# Mutational analysis of a minibinder against a lytic transglycosylase domain-containing protein

The target was a lytic transglycosylase domain-containing protein from Rhodospirillales, and the sequence used may represent a single domain of it.

Target sequence: MAVAAAILGAGALAGCGGSSPPINSGYQVSAEDIDDYIAEASDRFNLPEPWIREIMRVESGGQQYLNGRPITSSAGAMGLMQVMPATYEELRRRHDLGSDPYDPRNNILAGTAYLREMYDLFGSPGFLAAYNAGPGRYAQFVAEGRPLPMETQRYVDLIYPRIAGHVPDGEVYARTEVPSATHRPIRLTRAD

Starting minibinder sequence: MSLEEEIFELLSSSSSYDEIYELLKDKFFDDDDDDDVDEADLDDFKRRFAIAYIRALKKKKKQ

The two are predicted to dock like this:
């Protein structure tokens, strides 16, 4: 029931289904508009554009609509960045976003705000696992070693090699980090 | 007292993530014991708890 269900359709859904707007909802925006929203979110939340772009690619394939409906996972994750309803509501209040979570600008800003929060809490590469599995499941992994879902590990493996050379402005971390076949999230300990 | 502060106090007692979660969930929803707990409210609490737990854990580790 995980976010990977959205991934399974990304490549296969490159077919004809997204050529026209649905009857009852928003507009399909251009790739240029999407690029502008990514740049805005990158600037506003101080995250590299490649991070936002790679999340979007894996979450929705960059598609607003699936089978004529706004793209929504079986778990209820919404839009281009696949933001859960409760998460969107909290972030829209905090960041003064619009009421429509499927609006591409609102969704990209909310997803990027969420990604920023996960990065602040968990660092790299763990923030990717937290984005996909949710902060609760990732917290249990960090605190107690509860195994992450296989899908979450695959999610990290799909994204991390493509973003590892980027850091937020003003941060100096392992900038020469080589992509690893073993993506092990940082385990917090009570010692130290 | 904030959720983070409550978790911080409970971490010194060797309680697990799940034990602290259930204790504070019961405390947070105690006034709604006969009412339907909305799935959205529970999901929001789960997210807030997870974030607060990690912050408390990091703070405890610094001691």
């Amino acid at each position: 029931m995980a976010v990977a269900a959205a991934i399974l359709g990304a490549g296969a859904l490159a077919g004809c289904g997204g050529s026209s707007p649905p009857i009852n909802s928003g507009y399909q925006v251009s790739a240029e508009d999407i690029d502008d929203y990514i740049a805005e979110a990158s600037d506003r939340f101080n995250l590299p554009e490649p991070w936002i772009r790679e999340i979007m690619r894996v979450e929705s394939g960059g598609q607003q609509y699936l089978n004529g409906r706004p793209i929504t996972s079986s778990a209820g994750a919404m839009g281009l960045m696949q933001v859960m309803p409760a998460t969107y509501e909290e972030l829209r209040r905090r960041h003064d976003l619009g009421s429509d979570p499927y609006d591409p600008r609102n969704n990209i800003l909310a997803g990027t705000a969420y990604l920023r929060e996960m990065y602040d809490l968990f660092g790299s590469p763990g923030f990717l696992a937290a984005y996909n599995a949710g902060p609760g499941r990732y917290a249990q992994f960090v605190a107690e070693g509860r195994p992450l879902p296989m899908e979450t590990q695959r999610y990290v493996d799909l994204i991390y090699p493509r973003i590892a050379g980027h850091v937020p402005d003003g941060e100096v971390y392992a900038r020469t980090e080589v992509p690893s076949a073993t993506h092990r999230p940082i385990r917090l300990t009570r010692a130290d | 007292m904030s959720l983070e502060e409550e978790i911080f106090e409970l971490l010194s007692s060797s309680s697990s993530y799940d034990e602290i979660y259930e204790l504070l969930k019961d405390k947070f929803f105690d006034d709604d014991d006969d009412d339907d707990v909305d799935e959205a409210d529970l999901d929001d609490f789960k997210r807030r708890f997870a974030i607060a737990y990690i912050r408390a854990l990091k703070k405890k580790k610094k001691q």

Nothing was measured experimentally; all structures and effects on binding are computational predictions.

## Contacts from helices 2 and 3

The first step was Y17N, in helix 2 of the binder. Y17 had packed against A139 and Q140 of the target, while its backbone formed a hydrogen bond to the target's E144. Predicted affinity was far lower, and the starting design remained the running best. The variant could not be placed on the target with confidence. Asparagine is short and polar, and probably could not cover the helical surface on which the aromatic ring had rested.

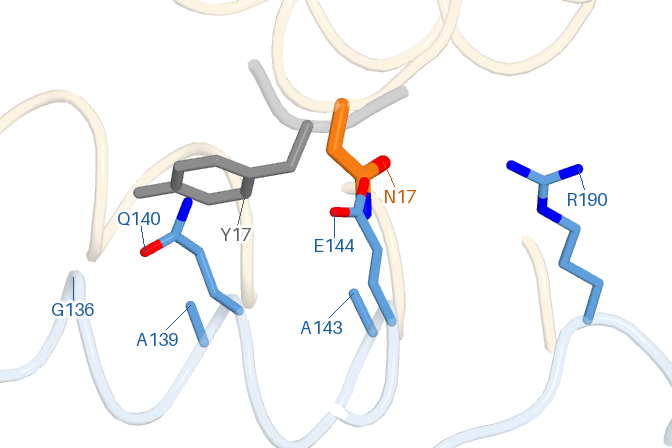
Y17N laid onto the earlier design's pose near target residues A139, Q140 and E144, with the old side chain in gray, the new one in orange and the target's residues in blue. The close-ups each come from a single predicted structure, whose polar contacts are dashed; the discussion ignores those that don't recur across predictions.

The next mutation, A40F, replaced an alanine in binder helix 3 that only grazed the target's A86. The modelled interface improved, and F40 was carried forward. The phenyl ring packed against target residues P85, A86 and E89. Proline, alanine and the aliphatic stem of glutamate all offer nonpolar surface, most of which had apparently been beyond the reach of a methyl group.

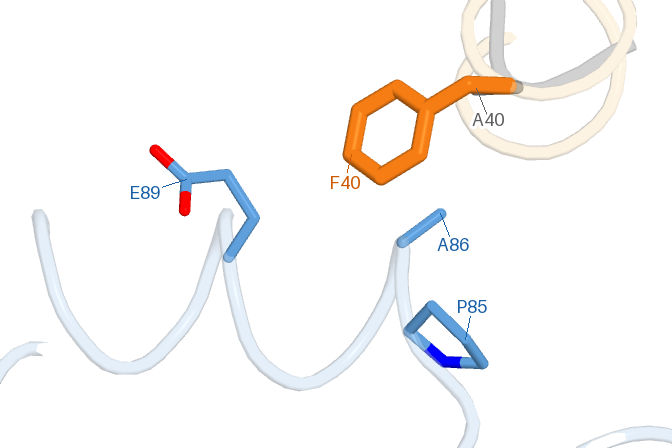
A40F beside target residues P85, A86 and E89.

R55E reversed the charge of a helix 3 residue that was in marginal contact with the target's L121. The variant was inferior by the score and was set aside. E55 did pack against L121, and binder Y17 regained a contact with target A139, but the mutation also put a carboxylate near the target's E117. Repulsion between the acids may have outweighed the added packing.

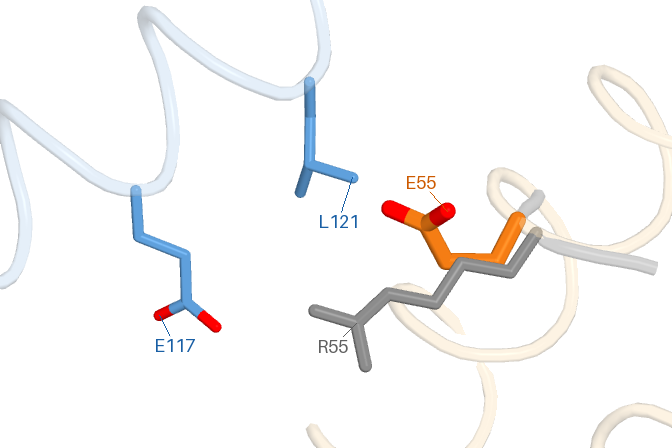
R55E with target residues E117 and L121.

In the binder loop preceding helix 2, S16 lightly brushed the target's E144. With S16K, the modelled interface deteriorated sharply, and the serine was retained. No reliable pose emerged, although a lysine near a glutamate might have seemed complementary. Serine often caps the start of a helix, so its loss may have unsettled the neighboring Y17 and D18 of the binder.

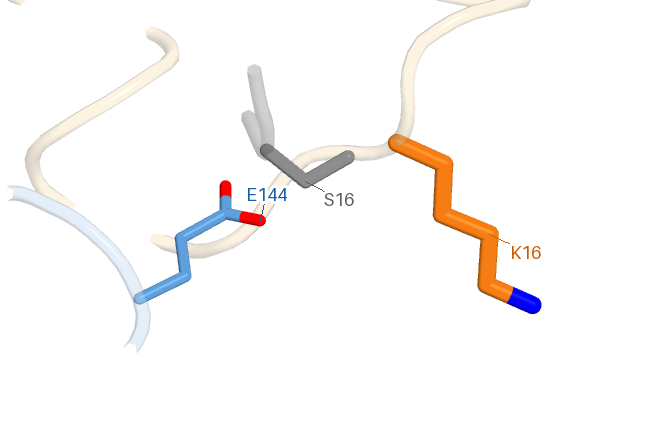
S16K laid onto the earlier design's pose, next to the target's E144.

K58L altered a lysine late in helix 3 that donated a hydrogen bond to the backbone of the target's L121. Predicted affinity was lower, leaving the running best unchanged. L58 made only a glancing contact with L121. A leucine side chain cannot donate a hydrogen bond, and it seems to have found too little packing to compensate.

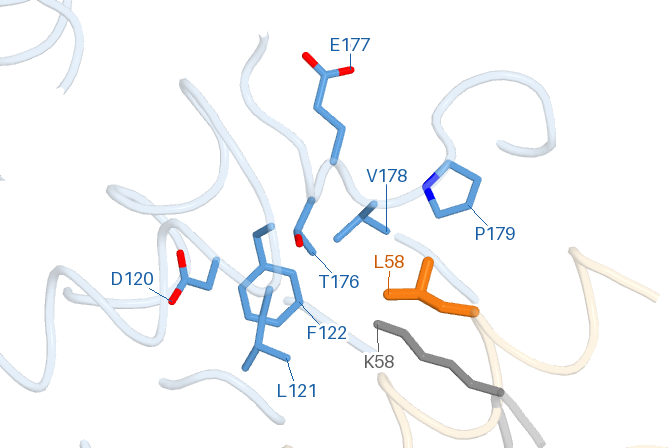
K58L near target residues D120, L121 and F122.

The following step combined two helix 3 mutations, D43N/R47E. D43 had scarcely met the target's A86, whereas R47 packed against target T87 and formed salt bridges with E90 and E117, despite lying near the like-charged R94. The double mutant was far inferior by the score and was dropped. It gave no dependable pose. Placing a glutamate against the target's acidic patch is a likely cause, but the effects of the two mutations could not be separated.

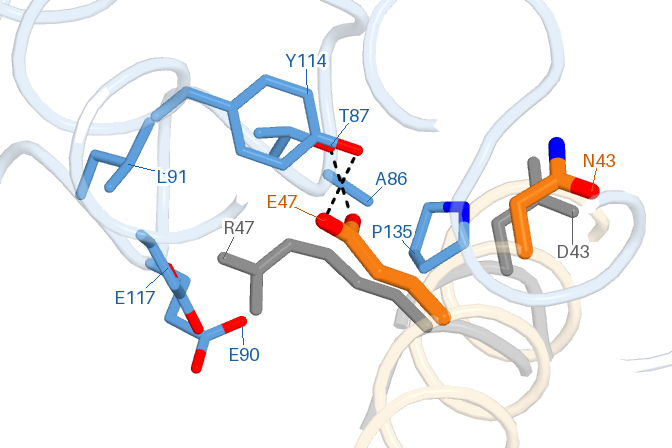
D43N/R47E with target residues including A86, T87, E90 and E117.

Y17F removed the hydroxyl from the helix 2 tyrosine, which in the running best lay against the target's Q140 and kept its backbone hydrogen bond to E144. The modelled interface deteriorated, so Y17 stayed. F17 preserved that bond and packed against target G136, A139 and Q140, and the contacts therefore did not explain the decline. Taken with Y17N, the result suggested that both the ring and its polar tip were useful.

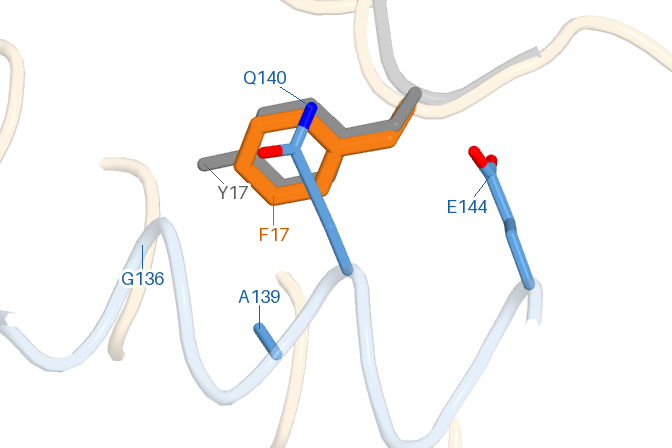
Y17F against target residues G136, A139, Q140 and E144.

## Packing along helix 3

F40L/I54F exchanged two hydrophobic residues of the binder. F40 had rested on target P85, A86 and E89, and I54 on target F122 and A139. Predicted affinity was essentially unchanged, and neither mutation was adopted. L40 kept P85 and A86 but no longer reached E89, while F54 added the target's V142 to the earlier contacts. The hydrogen bond from binder K58 to the target's L121 backbone also disappeared. Gains and losses may have cancelled, or each may have been small.

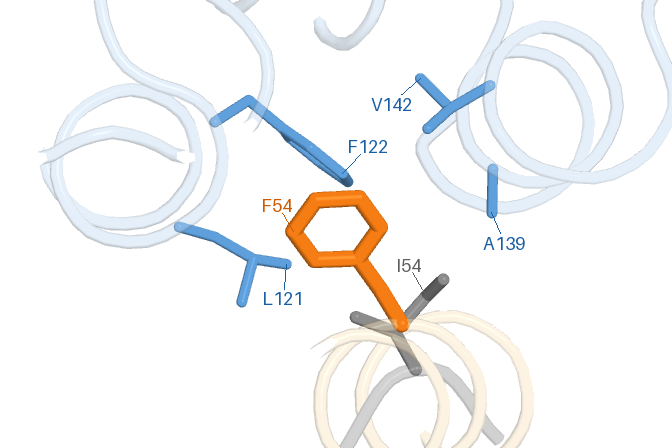
The I54F mutation of this step, among target residues L121, F122, A139 and V142.

In A50G/K58R, the mutated binder residues were an alanine that packed against the target's P135 and the lysine bonded to its L121 backbone. The modelled interface improved greatly, and both mutations entered the running best. G50 lay in faint contact with target P135, G136 and A139, and R58 maintained the bond to L121. Elsewhere, binder Y17 gained a hydrogen bond to the backbone of target G136, and binder D44 packed against target A86. The binder's R47 gained packing against target E90 but lost its salt bridge to E117.

Removing the methyl group may have let helix 3 settle closer to the target, and the guanidinium of arginine may have engaged the backbone carbonyl more readily than lysine did. Neither mutation was tested alone, so the improvement could be credited only to the pair.

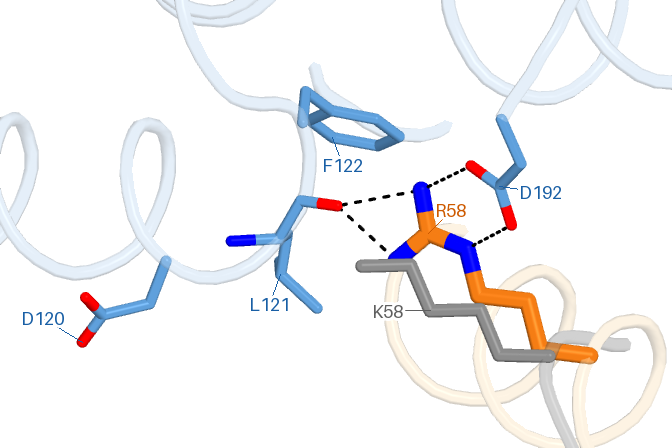
The K58R mutation of this step, near target residues D120, L121, F122 and D192.

I54F was then examined by itself, at a stage when binder I54 contacted target F122, A139 and V142. The variant was comparable by the score, and isoleucine remained. F54 kept those contacts and extended to the target's L121, while binder R47 lost its packing against target P135. This hydrophobic patch appeared to accept a larger side chain without rewarding it.

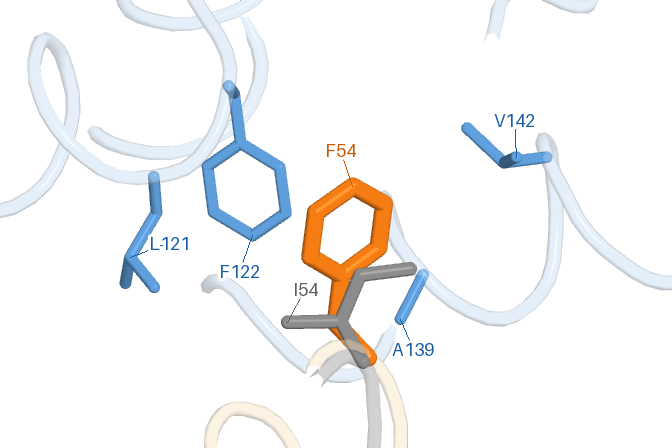
I54F with target residues L121, F122, A139 and V142.

## Helix 2 and the flanks of helix 3

L24K changed a leucine in binder helix 2 that had no persistent contact with the target. Predicted affinity fell steeply, and the mutation was discarded. K24 had no stable target contact either, so the interface offered no explanation. The leucine may help hold the binder's helices together, a role poorly suited to a charged side chain.

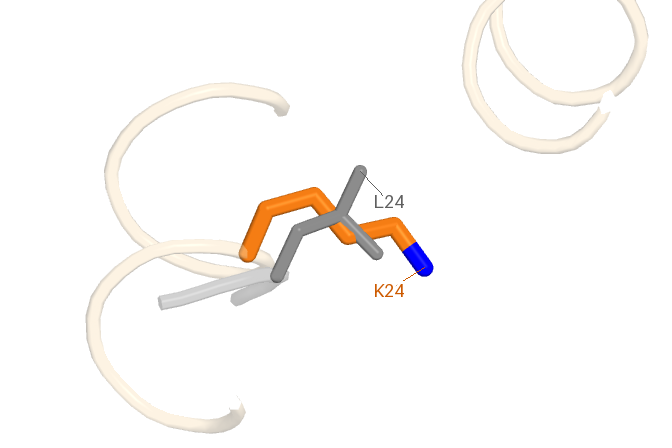
L24K, with no target residue close enough to be drawn.

Y53H replaced a helix 3 tyrosine that packed against the target's A143. By the score, the result was far inferior to the running best, which kept Y53. The complex could no longer be modelled with confidence. Histidine is aromatic but smaller and more polar than tyrosine, and was probably a poor cover for the exposed methyl group of A143.

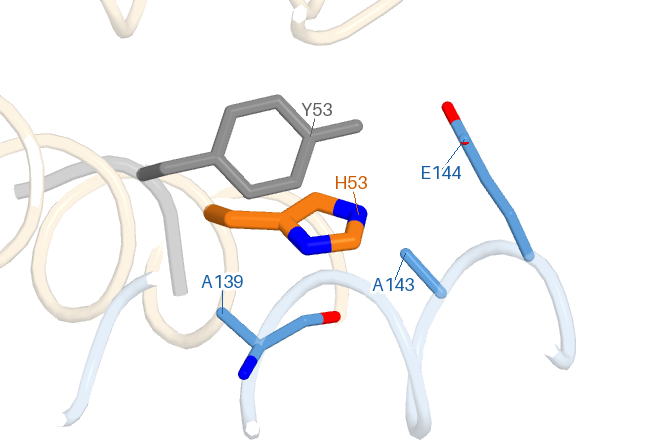
Y53H laid onto the earlier design's pose, near target residues A139, A143 and E144.

The binder's D43, by now just within reach of the target's M84, was mutated alone in D43L. The modelled interface deteriorated markedly, and the aspartate was kept. L43 found no lasting partner on the target, while packing was lost between binder D44 and target A86 and between binder R47 and target T87. D43 may have helped position these neighbors, perhaps by pairing with R47 one helical turn away. This also left open a contribution from D43N to the earlier double mutant's decline.

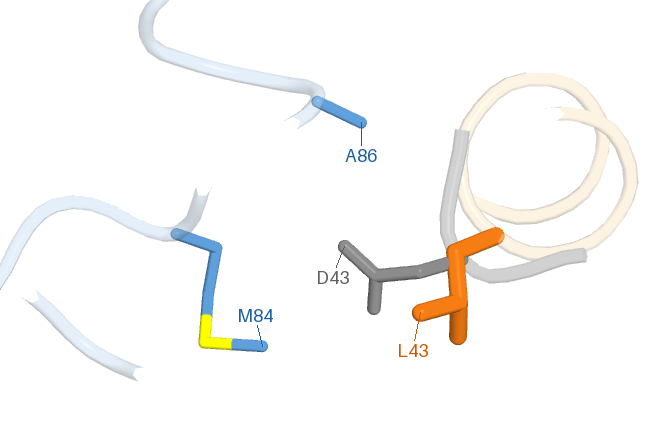
D43L near target residues M84 and A86.

I54A shortened the binder side chain that sat among target F122, A139 and V142. Predicted affinity was lower, so I54 was again retained. A54 contacted target L121 and F122 but reached neither A139 nor V142. Binder Y53 gained packing against target A139, R55 a salt bridge to target E117, and R58 a hydrogen bond to the backbone of target D120. However, binder Y17 lost its bond to target G136, and R47 its packing against target Y114 and P135. Since phenylalanine had been tolerated, the patch seemed to need hydrophobic bulk more than one exact shape.

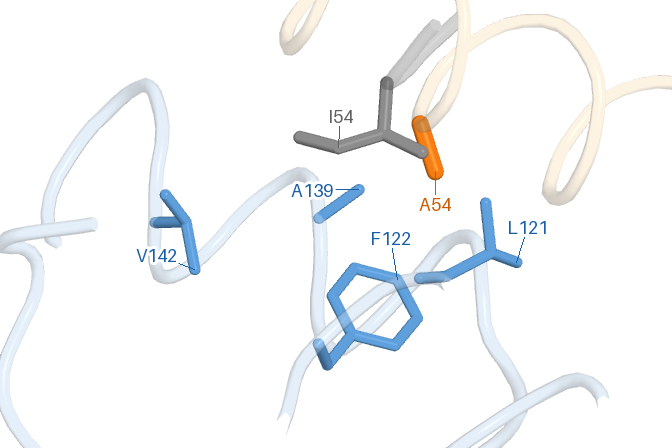
I54A with target residues L121, F122, A139 and V142.

With Y53E, an acid took the place of the binder ring that rested on the target's A143. The variant proved far inferior by the score and was not pursued. As with histidine, no trustworthy pose was obtained. Both results were consistent with a need for a large, mostly nonpolar side chain, and glutamate may additionally have been repelled by the target's nearby E144.

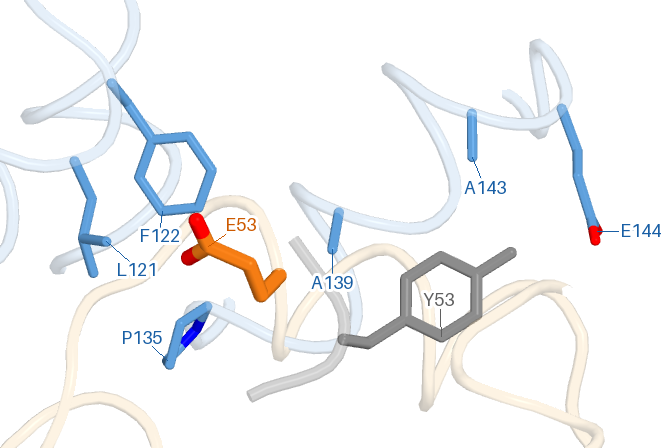
Y53E laid onto the earlier design's pose, with target residues including P135, A139, A143 and E144.

One helical turn further along, L57Y replaced a binder leucine that also packed against the target's A143. Predicted affinity was higher, and Y57 joined the running best. The tyrosine kept the A143 contact, while binder Y17 lost its hydrogen bond to target G136 and R47 its packing against target P135. A broad ring may have covered A143 more fully, although the contacts alone did not account for the gain.

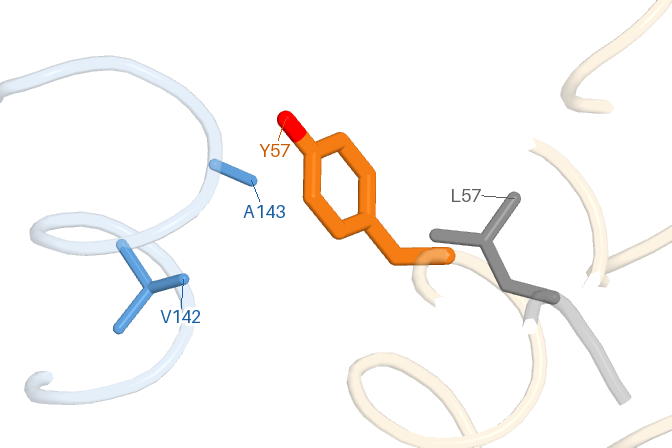
L57Y beside target residues V142 and A143.

K46D reversed the charge of a helix 3 residue with no consistent target contact. The modelled interface neither improved nor deteriorated appreciably, and the running best kept K46. D46 likewise made no stable contact, although the hydrogen bond from binder Y17 to target G136 returned. Charge at this position appeared to matter little, presumably because the side chain lay outside the interface.

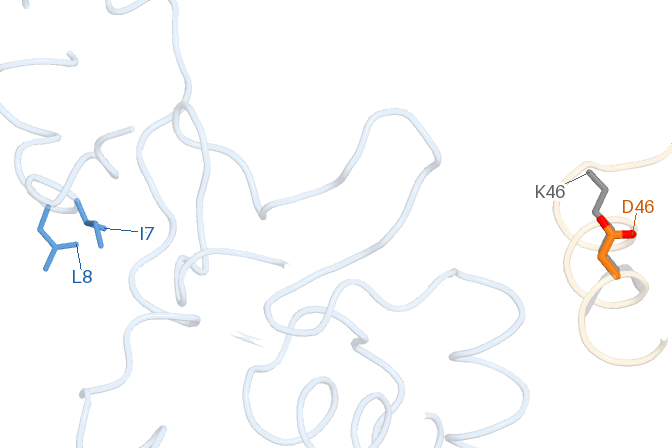
K46D with target residues I7 and L8.

## The interface as a whole

The best design overall carried A40F/A50G/L57Y/K58R. It was far superior to the starting design by the score, and its interface was predicted with confidence.

Final minibinder sequence: MSLEEEIFELLSSSSSYDEIYELLKDKFFDDDDDDDVDEFDLDDFKRRFGIAYIRAYRKKKKQ

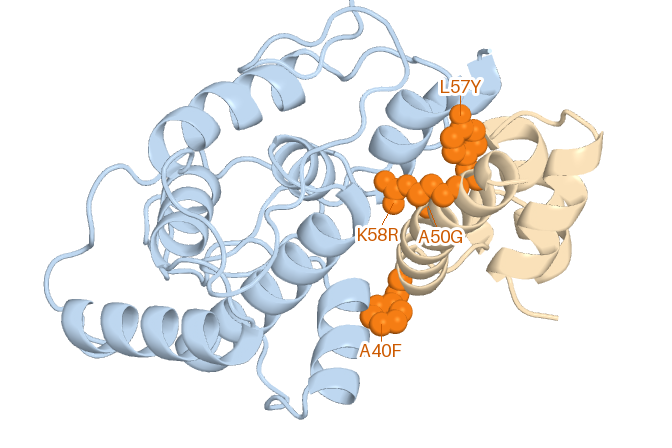
The final complex, with the target in pale blue, the binder in pale orange and the side chains that differ from the start as orange spheres.

The predictions favored a binder that covered the target's nonpolar patches with large side chains. Tyrosines at binder positions 53 and 57 suited target A143, and isoleucine or phenylalanine at 54 suited F122, A139 and V142. Phenylalanine at 40 covered target P85, A86 and E89. In helix 2, position 17 favored tyrosine against target G136 and Q140, with its backbone bonded to E144. Binder I51, against target L121 and P135, and D18, hydrogen-bonded to Q140, also carried the interface but were never varied.

Around this packing, the predictions favored basic residues: binder R47 paired with target E90, R55 lay against L121, and R58 donated a hydrogen bond to the L121 backbone, the last being favored in combination with glycine at 50. They argued against an acid at binder position 55 and probably at 47, smaller polar residues at 17 or 53, alanine at 54, and leucine at 58. They also favored leaving binder S16, L24 and D43 intact, since the replacements tried there greatly lowered predicted affinity even though these residues had little or no contact with the target.